The target was the ribonuclease P protein component from the Parcubacteria group.

Target sequence: MLPKKNRLTKKNDFDRVFKKGISVFDYILGIKILKNNLPDSRFGIIVSNKISKKANERNKIKRQIRECLKKINPKIILPIDCVIITLAPIKNSKFIEMEKTIKVVFNRLNNKIKIQ

Starting minibinder: EYSREVEVEDYDDFTITFTFERRDNPDGTATFRMKGEILYKDGERSIYYYEAITPKNDYIFEFEKIE

Here is the predicted structure of the unmutated complex.
């Protein structure tokens, strides 16, 4: 569970990320980011009903992604607003695969704009 | 002939929808289209379109906003 200061929840904040953010997608998820002017990065996680119609299964995927983000967030020097978009293949992914994918995607994003 | 997938996330005051479409091209690339939509409960919306073209066997792709 992420602290409230690290949660992206408002419509206008998501809108700015969609409108102005950069993105990198891999097989099981994609990440969109935009620099913010806050002390902390904020994260939103999108898990579709197509991945699972059961809320507890979607919440498990969100929890696993949050655990990965807890490890990545301290490495972010330039705070960002960040949206994680899951794709259908994530349903069959192990935690280690999610962790690897998130690291790879963030490394690609860091090459595009220096955030770490 | 696109294959199409829709992802939806509900919040208290708005809904976020992503629509993903894929088409394999004859030259060994694939075209991915993504529509991002934010819909207020009162009917107001923002819509953004993105496209990525990448080799079919590549798993990492970068969307560029097109609208």
């Amino acid at each position: 569970m992420l602290p409230k200061k690290n949660r992206l929840t408002k419509k206008n904040d998501f809108d700015r990320v969609f409108k102005k953010g950069i993105s990198v997608f891999d097989y099981i998820l994609g990440i969109k980011i935009l620099k913010n002017n806050l002390p902390d990065s904020r994260f939103g996680i999108i898990v579709s009903n197509k991945i699972s119609k059961k809320a507890n299964e979607r919440n498990k995927i969100k929890r696993q992604i949050r655990e990965c983000l807890k490890k990545i967030n301290p490495k972010i020097i330039l705070p960002i607003d960040c949206v994680i978009i899951t794709l259908a293949p994530i349903k069959n992914s192990k935690f280690i695969e999610m962790e690897k994918t998130i690291k790879v995607v963030f490394n690609r994003l860091n090459n595009k704009i220096k955030i770490q | 002939e696109y294959s199409r997938e829709v992802e939806v996330e509900d919040y208290d005051d708005f809904t976020i929808t992503f629509t993903f479409e894929r088409r394999d091209n004859p030259d060994g690339t694939a075209t991915f289209r993504m529509k991002g939509e934010i819909l207020y409960k009162d009917g107001e919306r923002s819509i953004y379109y993105y496209e990525a073209i990448t080799p079919k066997n590549d798993y990492i792709f970068e969307f560029e906003k097109i609208e």

All structures and binding outcomes here were computational predictions, and none came from an assay.

## Mutant 1: F14W

Our calculations indicated that F14W, on the binder's second strand, disfavored complex formation. The phenylalanine had rested against target T9, K10, K11 and F14, while tryptophan reached only K11 and F14. Binder I38 also lost touch with target F14, so the larger ring probably fitted this patch poorly. The starting sequence remained the working design.

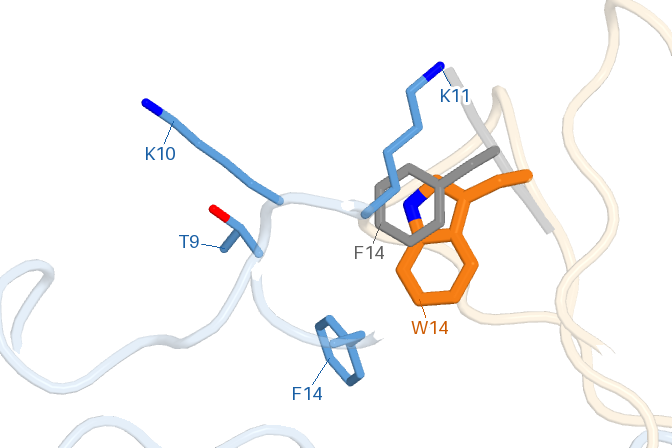
Binder F14W, with the old side chain in gray, the new one in orange, and target T9, K10, K11 and F14 in blue. The close-ups each come from a single predicted structure, whose polar contacts are dashed; some don't hold up in repeat predictions, and the text doesn't count them.

## Mutant 2: F20W and E62Q

The binder with F20W and E62Q was a weaker predicted hit than the working design. On strand 2, binder F20 had covered target F25 and L87, but tryptophan made no lasting contact. In the loop, Q62 replaced a salt bridge to target K112 with a hydrogen bond. Either change could have been costly, and neither was kept.

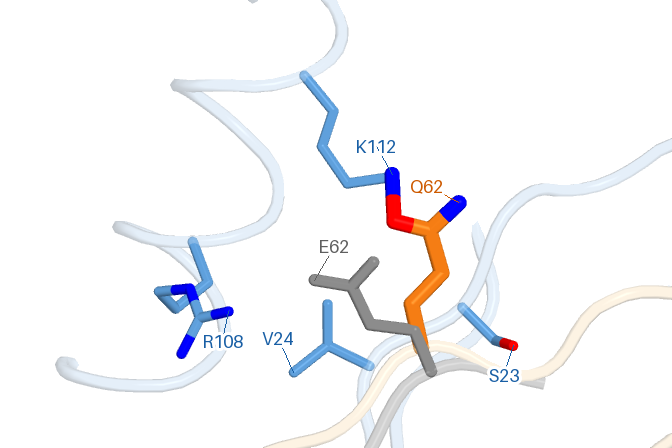
Binder E62Q beside target S23, V24, R108 and K112.

## Mutant 3: F14I and I60L

Modeled here were F14I and I60L, and together they appeared to impair binding. Binder I14 touched only target F14, and binder I38 came away from target K11, F14 and D15. Loop residue L60 retained target D26 but lost R108. A new salt bridge from binder D42 to target K11 apparently could not make up for the thinner packing, and the pair was dropped.

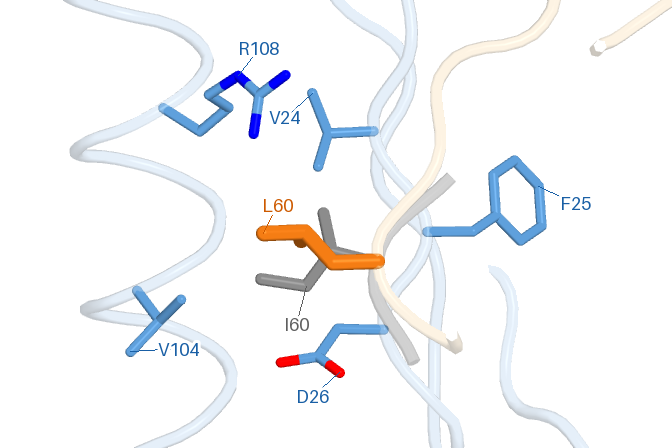
Binder I60L with target V24, F25, D26, V104 and R108.

## Mutant 4: I16F and I38Y

For the binder carrying I16F and I38Y, predicted association was strongly disfavored relative to the working design. The isoleucines, on strands 2 and 3, had both pressed against target F14 and F18. The mutant could not be placed reliably on the target. Crowding by the bulkier rings was a plausible cause, though there were no contacts to confirm it.

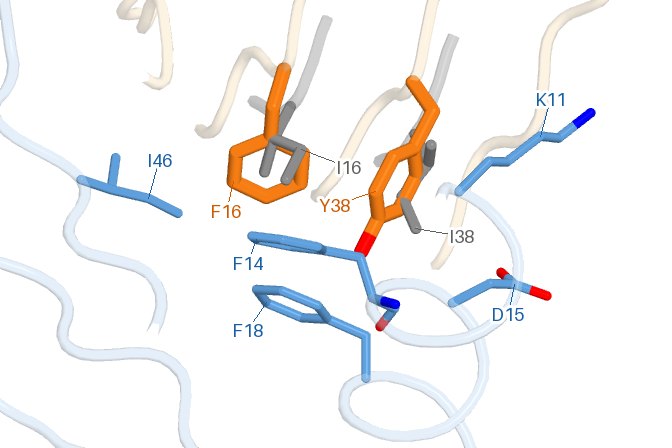
Binder I38Y and I16F with target K11, F14, D15, F18 and I46.

## Mutant 5: Y48H

The way I saw it, Y48H was a loss for predicted binding. On strand 4, binder Y48 had hydrogen-bonded to target D15 while lying against D15, F18 and K19. Histidine preserved the bond but no longer packed against D15, suggesting that the bond alone was not enough. Tyrosine stayed.

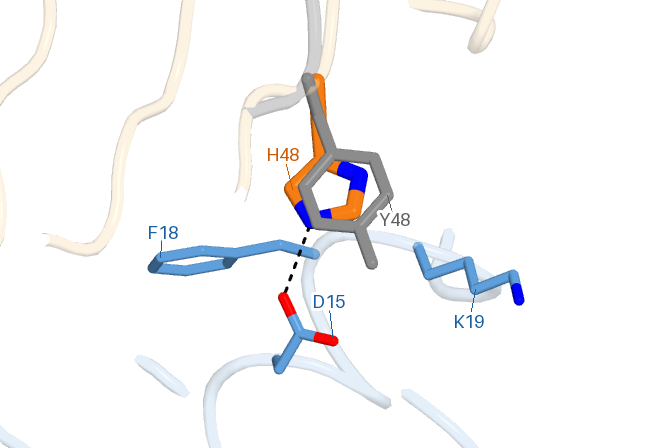
Binder Y48H next to target D15, F18 and K19.

## Mutant 6: E9V and N57G

Our calculations indicated that E9V with N57G disfavored complex formation. On strand 1, valine kept the contact with target I46 and added S48, but gave up the salt bridge to target K62. Binder loop position 57 had no stable contact before or after. Elsewhere, binder V6 and Y40 gained hydrogen bonds while binder F14 and I16 lost packing. The missing charge may have mattered, but so might a more flexible loop, and both substitutions were discarded.

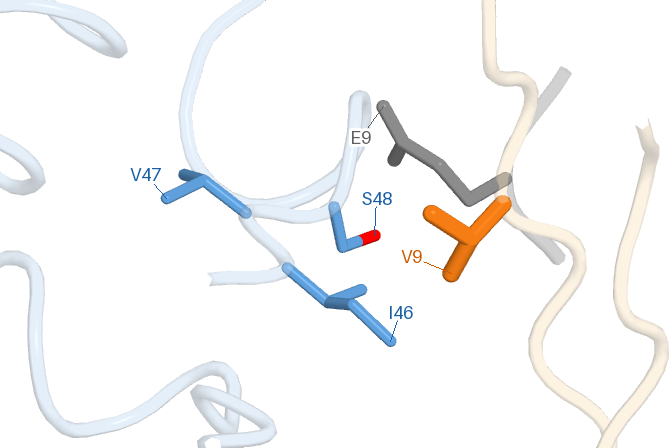
Binder E9V near target I46, V47 and S48, with the old binder overlaid on the new pose.

## Mutant 7: E7Q and G36N

The binder with E7Q and G36N was a stronger predicted hit and became the working design. On strand 3, where glycine had offered no side chain, N36 lay against target F18 and hydrogen-bonded to target K32. On strand 1, Q7 only grazed target S48, to which E7 had been hydrogen-bonded.

Binder Y50 also gained a hydrogen bond to target K32, and binder F63 paired its backbone with that of target S23. The contacts made N36 the likelier contributor, but the substitutions were not tested separately.

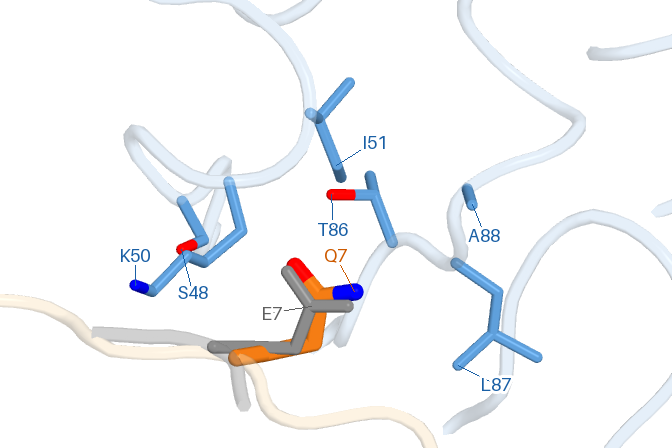
Binder E7Q among target S48, K50, I51, T86, L87 and A88.

## Mutant 8: M34Y and S46E

This model combined M34Y and S46E, which appeared to impair binding severely. Binder M34 on strand 3 had contacted target F25 and K32, and binder S46 on strand 4 had hydrogen-bonded to target D15. No dependable bound arrangement emerged for the mutant. Glutamate might have repelled that aspartate, or a rigid ring might not have fitted where flexible methionine had. Neither went forward.

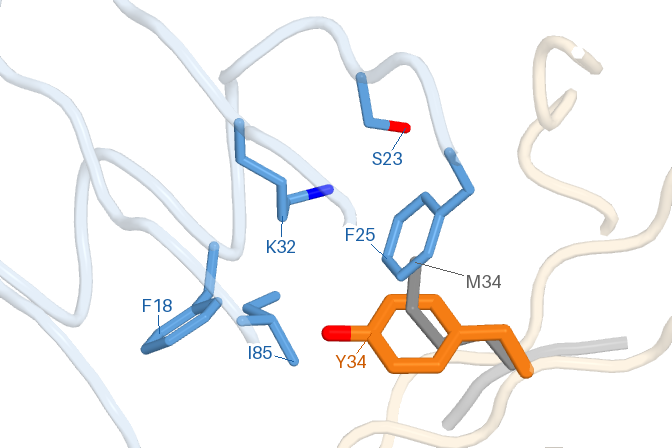
Binder M34Y with target F18, S23, F25, K32 and I85.

## Mutant 9: Y11F and E62D

With the loop substitutions Y11F and E62D, computed association was disfavored relative to the working design. Binder Y11 had leaned on target F14, whereas F11 met target I46 instead. Binder E62 had by now formed salt bridges with target R108 and K112, and the shorter aspartate held only R108. This mutant alone could not show which change mattered.

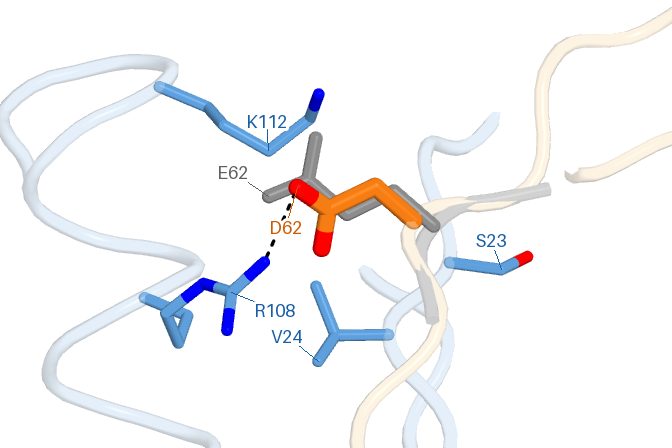
Binder E62D near target S23, V24, R108 and K112.

## Mutant 10: Y48F

As I read the prediction, Y48F was a loss for binding. The ring still sat against target D15, F18 and K19, but without its hydroxyl it could not hydrogen-bond to D15. No other contact changed, which made this fairly clean evidence for the value of that bond. The working design kept Y48.

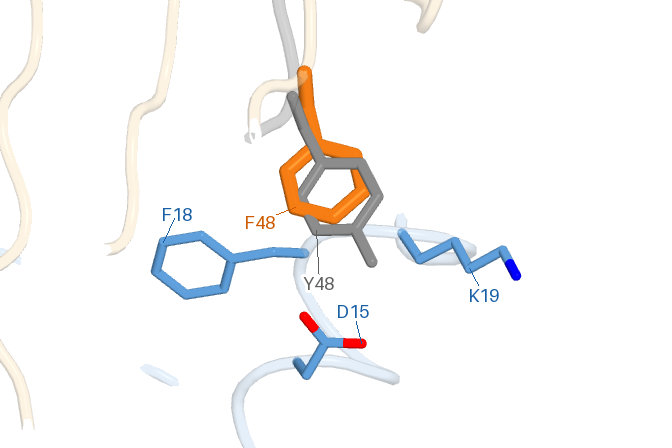
Binder Y48F alongside target D15, F18 and K19.

## Mutant 11: Y48L and E64K

Our calculations indicated that Y48L with E64K strongly disfavored complex formation. Leucine retained target F18 and K19 but lost D15 entirely, and binder K65 came off target K19. In the loop, binder E64 had only brushed target K112, and K64 found no steady partner. Losing D15 fitted the earlier results at position 48, though a positive charge near a target lysine may have added to the damage. Both were rejected.

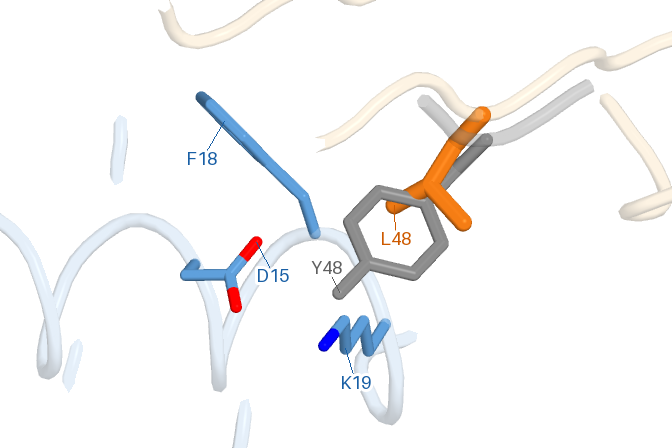
Binder Y48L with target D15, F18 and K19.

## Mutant 12: E62D

The binder with E62D alone was predicted to be a comparable hit to the working design, which stayed unchanged. Aspartate again bridged to target R108 without K112. The binder shifted, gaining hydrogen bonds through V8 and E9 while its I16, F18 and F20 each lost some packing. This pointed to Y11F as the liability in mutant 9, although the shift blurred the comparison.

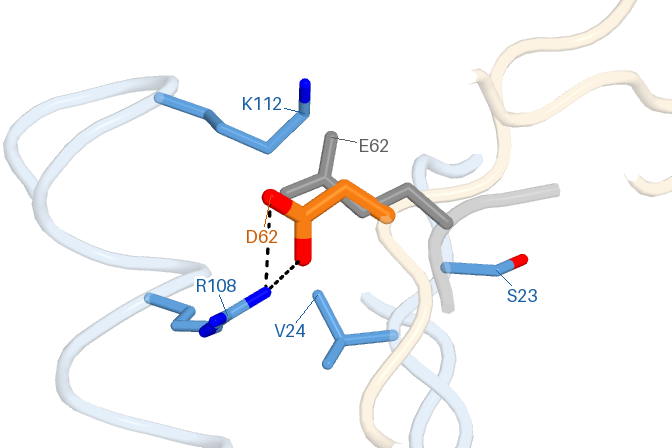
Binder E62D shown with target S23, V24, R108 and K112.

## Mutant 13: Y50F

What was modeled here was Y50F, on strand 4, and it appeared to enhance binding. Tyrosine had hydrogen-bonded to target K32 and the backbone of target F18, whereas phenylalanine just skimmed both. Meanwhile, binder F61 gained contact with target D26, and binder K65 bonded to the backbone of target K19.

The local contacts did not explain the gain. Perhaps the hydroxyl's bonds had not repaid the cost of removing its water. Y50F joined the working design.

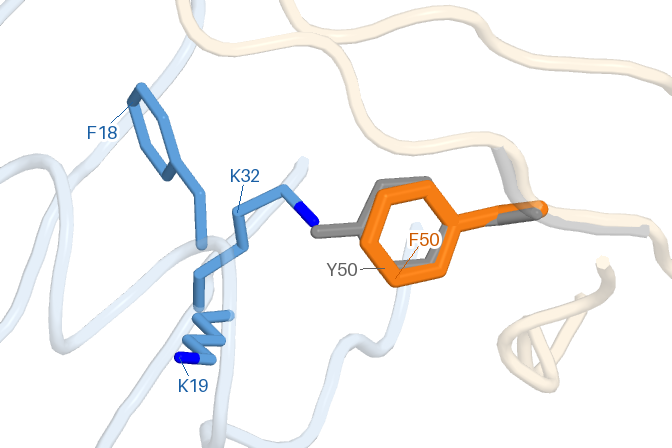
Binder Y50F beside target F18, K19 and K32.

## Mutant 14: Y48W

For the binder carrying Y48W, modeled association was disfavored relative to the working design. Tryptophan covered target D15, F18 and K19, as tyrosine had, but made no hydrogen bond to D15. Of the residues tried here, only tyrosine supplied both the full packing and the bond, which probably explained the preference.

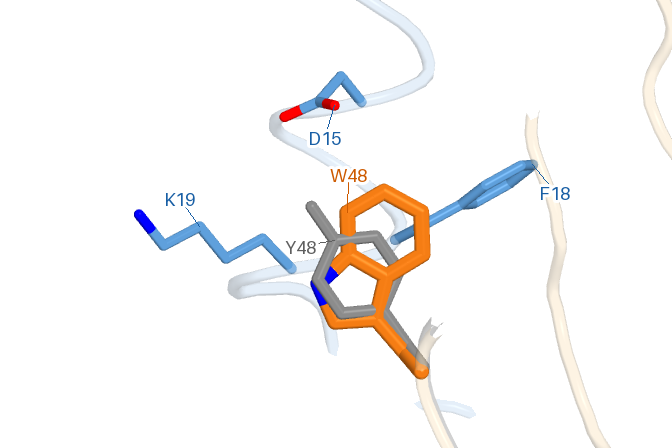
Binder Y48W near target D15, F18 and K19.

## Mutant 15: N36L and F61Y

To my eye, N36L with F61Y was a large loss for predicted binding. Leucine touched target F18, K32 and I85 but could not hydrogen-bond to K32. In the loop, binder F61 had contacted target F25 and D26 and paired backbones with F25, and Y61 held none of this. Binder F18 also separated from target F18. The lost backbone pairing looked important, but I could not assign blame to one substitution. Both were left behind.

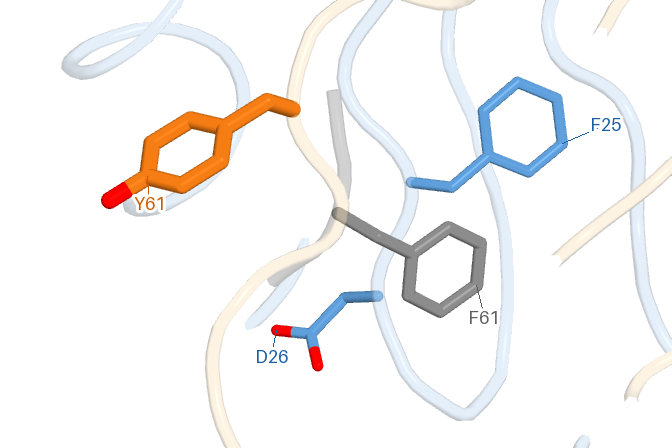
Binder F61Y with target F25 and D26.

## Mutant 16: F20Y and Y40R

Our calculations indicated that F20Y with Y40R favored complex formation, and both entered the working design. Binder Y20 kept the ring's contacts with target F25 and L87. On strand 3, R40 still touched target K11, now bringing like charges close together.

Neither site offered an obvious explanation. Elsewhere, binder I38, Y59 and I60 gained packing against target K11, Y27 and V24, respectively, while some contacts with target I46 and D26 disappeared. The benefit may have come from this broader resettling.

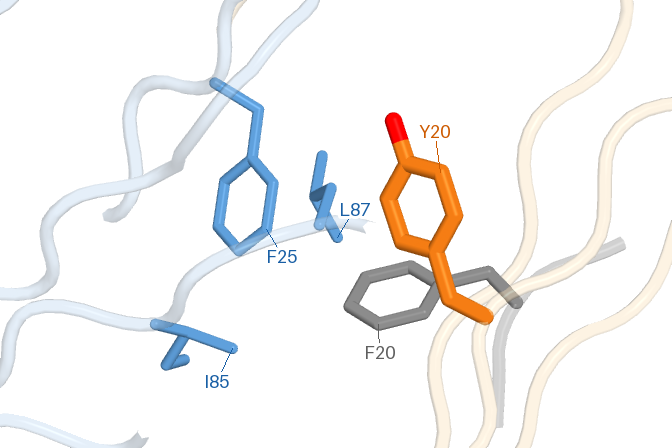
Binder F20Y next to target F25, I85 and L87.

## Mutant 17: K65R

The binder with K65R was computed to be a comparable hit to the working design. At this loop position, arginine lay against target K19 as lysine had, and added a hydrogen bond to its backbone. The extra bond brought no clear advantage, so K65 stayed.

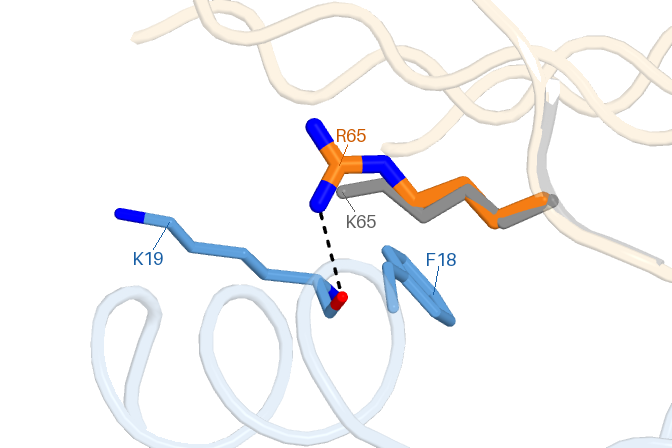
Binder K65R beside target F18 and K19.

## Mutant 18: E9V and M34Q

Modeled in this case were E9V and M34Q, which appeared to impair binding greatly. Binder E9 had touched target I46 and formed a salt bridge with K62, while binder M34 had rested on target F25 and K32. The mutant gave no trustworthy pose and was dropped. Removing a charge pair while making a greasy contact polar was a plausible cause, but neither substitution was ever tested alone.

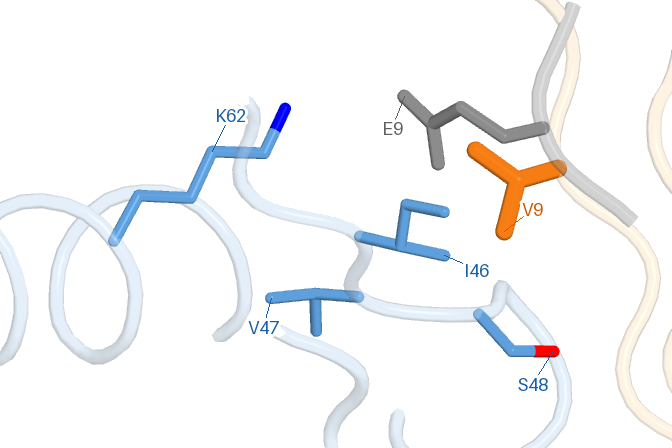
Binder E9V with target I46, V47, S48 and K62.

## The resulting design and the target's preferences

The best design overall was mutant 16, carrying E7Q, F20Y, G36N, Y40R and Y50F. Its predicted binding was far better than that of the starting design, and its interface was modeled with confidence.

Final sequence: EYSREVQVEDYDDFTITFTYERRDNPDGTATFRMKNEILRKDGERSIYYFEAITPKNDYIFEFEKIE

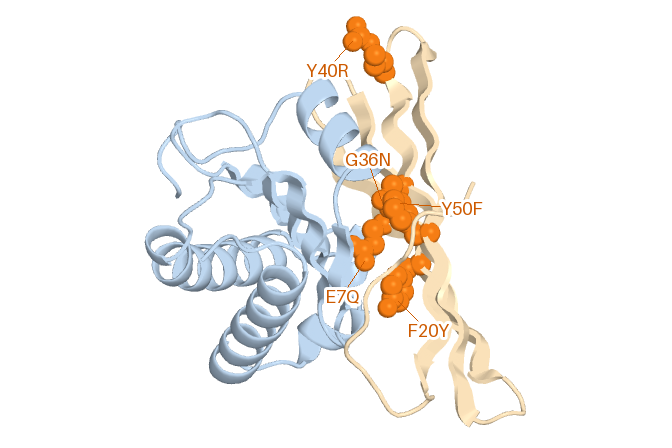
The whole final complex, with the target in pale blue, the binder in pale orange, and side chains that differ from the start as orange spheres.

The predictions favored a largely hydrophobic sheet, with binder F14, I16, F18 and I38 covering the patch formed by target F14, F18, I46 and I85. Next to it, target F25 was met by methionine at binder position 34, tyrosine or phenylalanine at 20, and phenylalanines at 61 and 63. Those last two also paired their backbones with target F25 and S23.

Around this core, the favored designs supplied specific polar partners. The best supported was binder Y48, with both its ring and its hydroxyl engaging target D15. The evidence for binder S46 facing target D15, N36 facing target K32 and E9 facing target K62 came only from paired substitutions. Binder position 62 accepted either acidic residue and 65 either lysine or arginine, while 50 did better with phenylalanine than with tyrosine.

The predictions argued against tryptophan at binder position 14, against each replacement tried for Y48 and, indirectly, against phenylalanine at 11. The largest predicted losses came from pairs that put aromatic rings at 16 and 38, replaced M34, combined Y48L with E64K, or changed N36 and F61 together. Overall, they favored side chains sized to preserve the existing packing, and extra bulk or an extra hydrogen bond was no guarantee of a gain.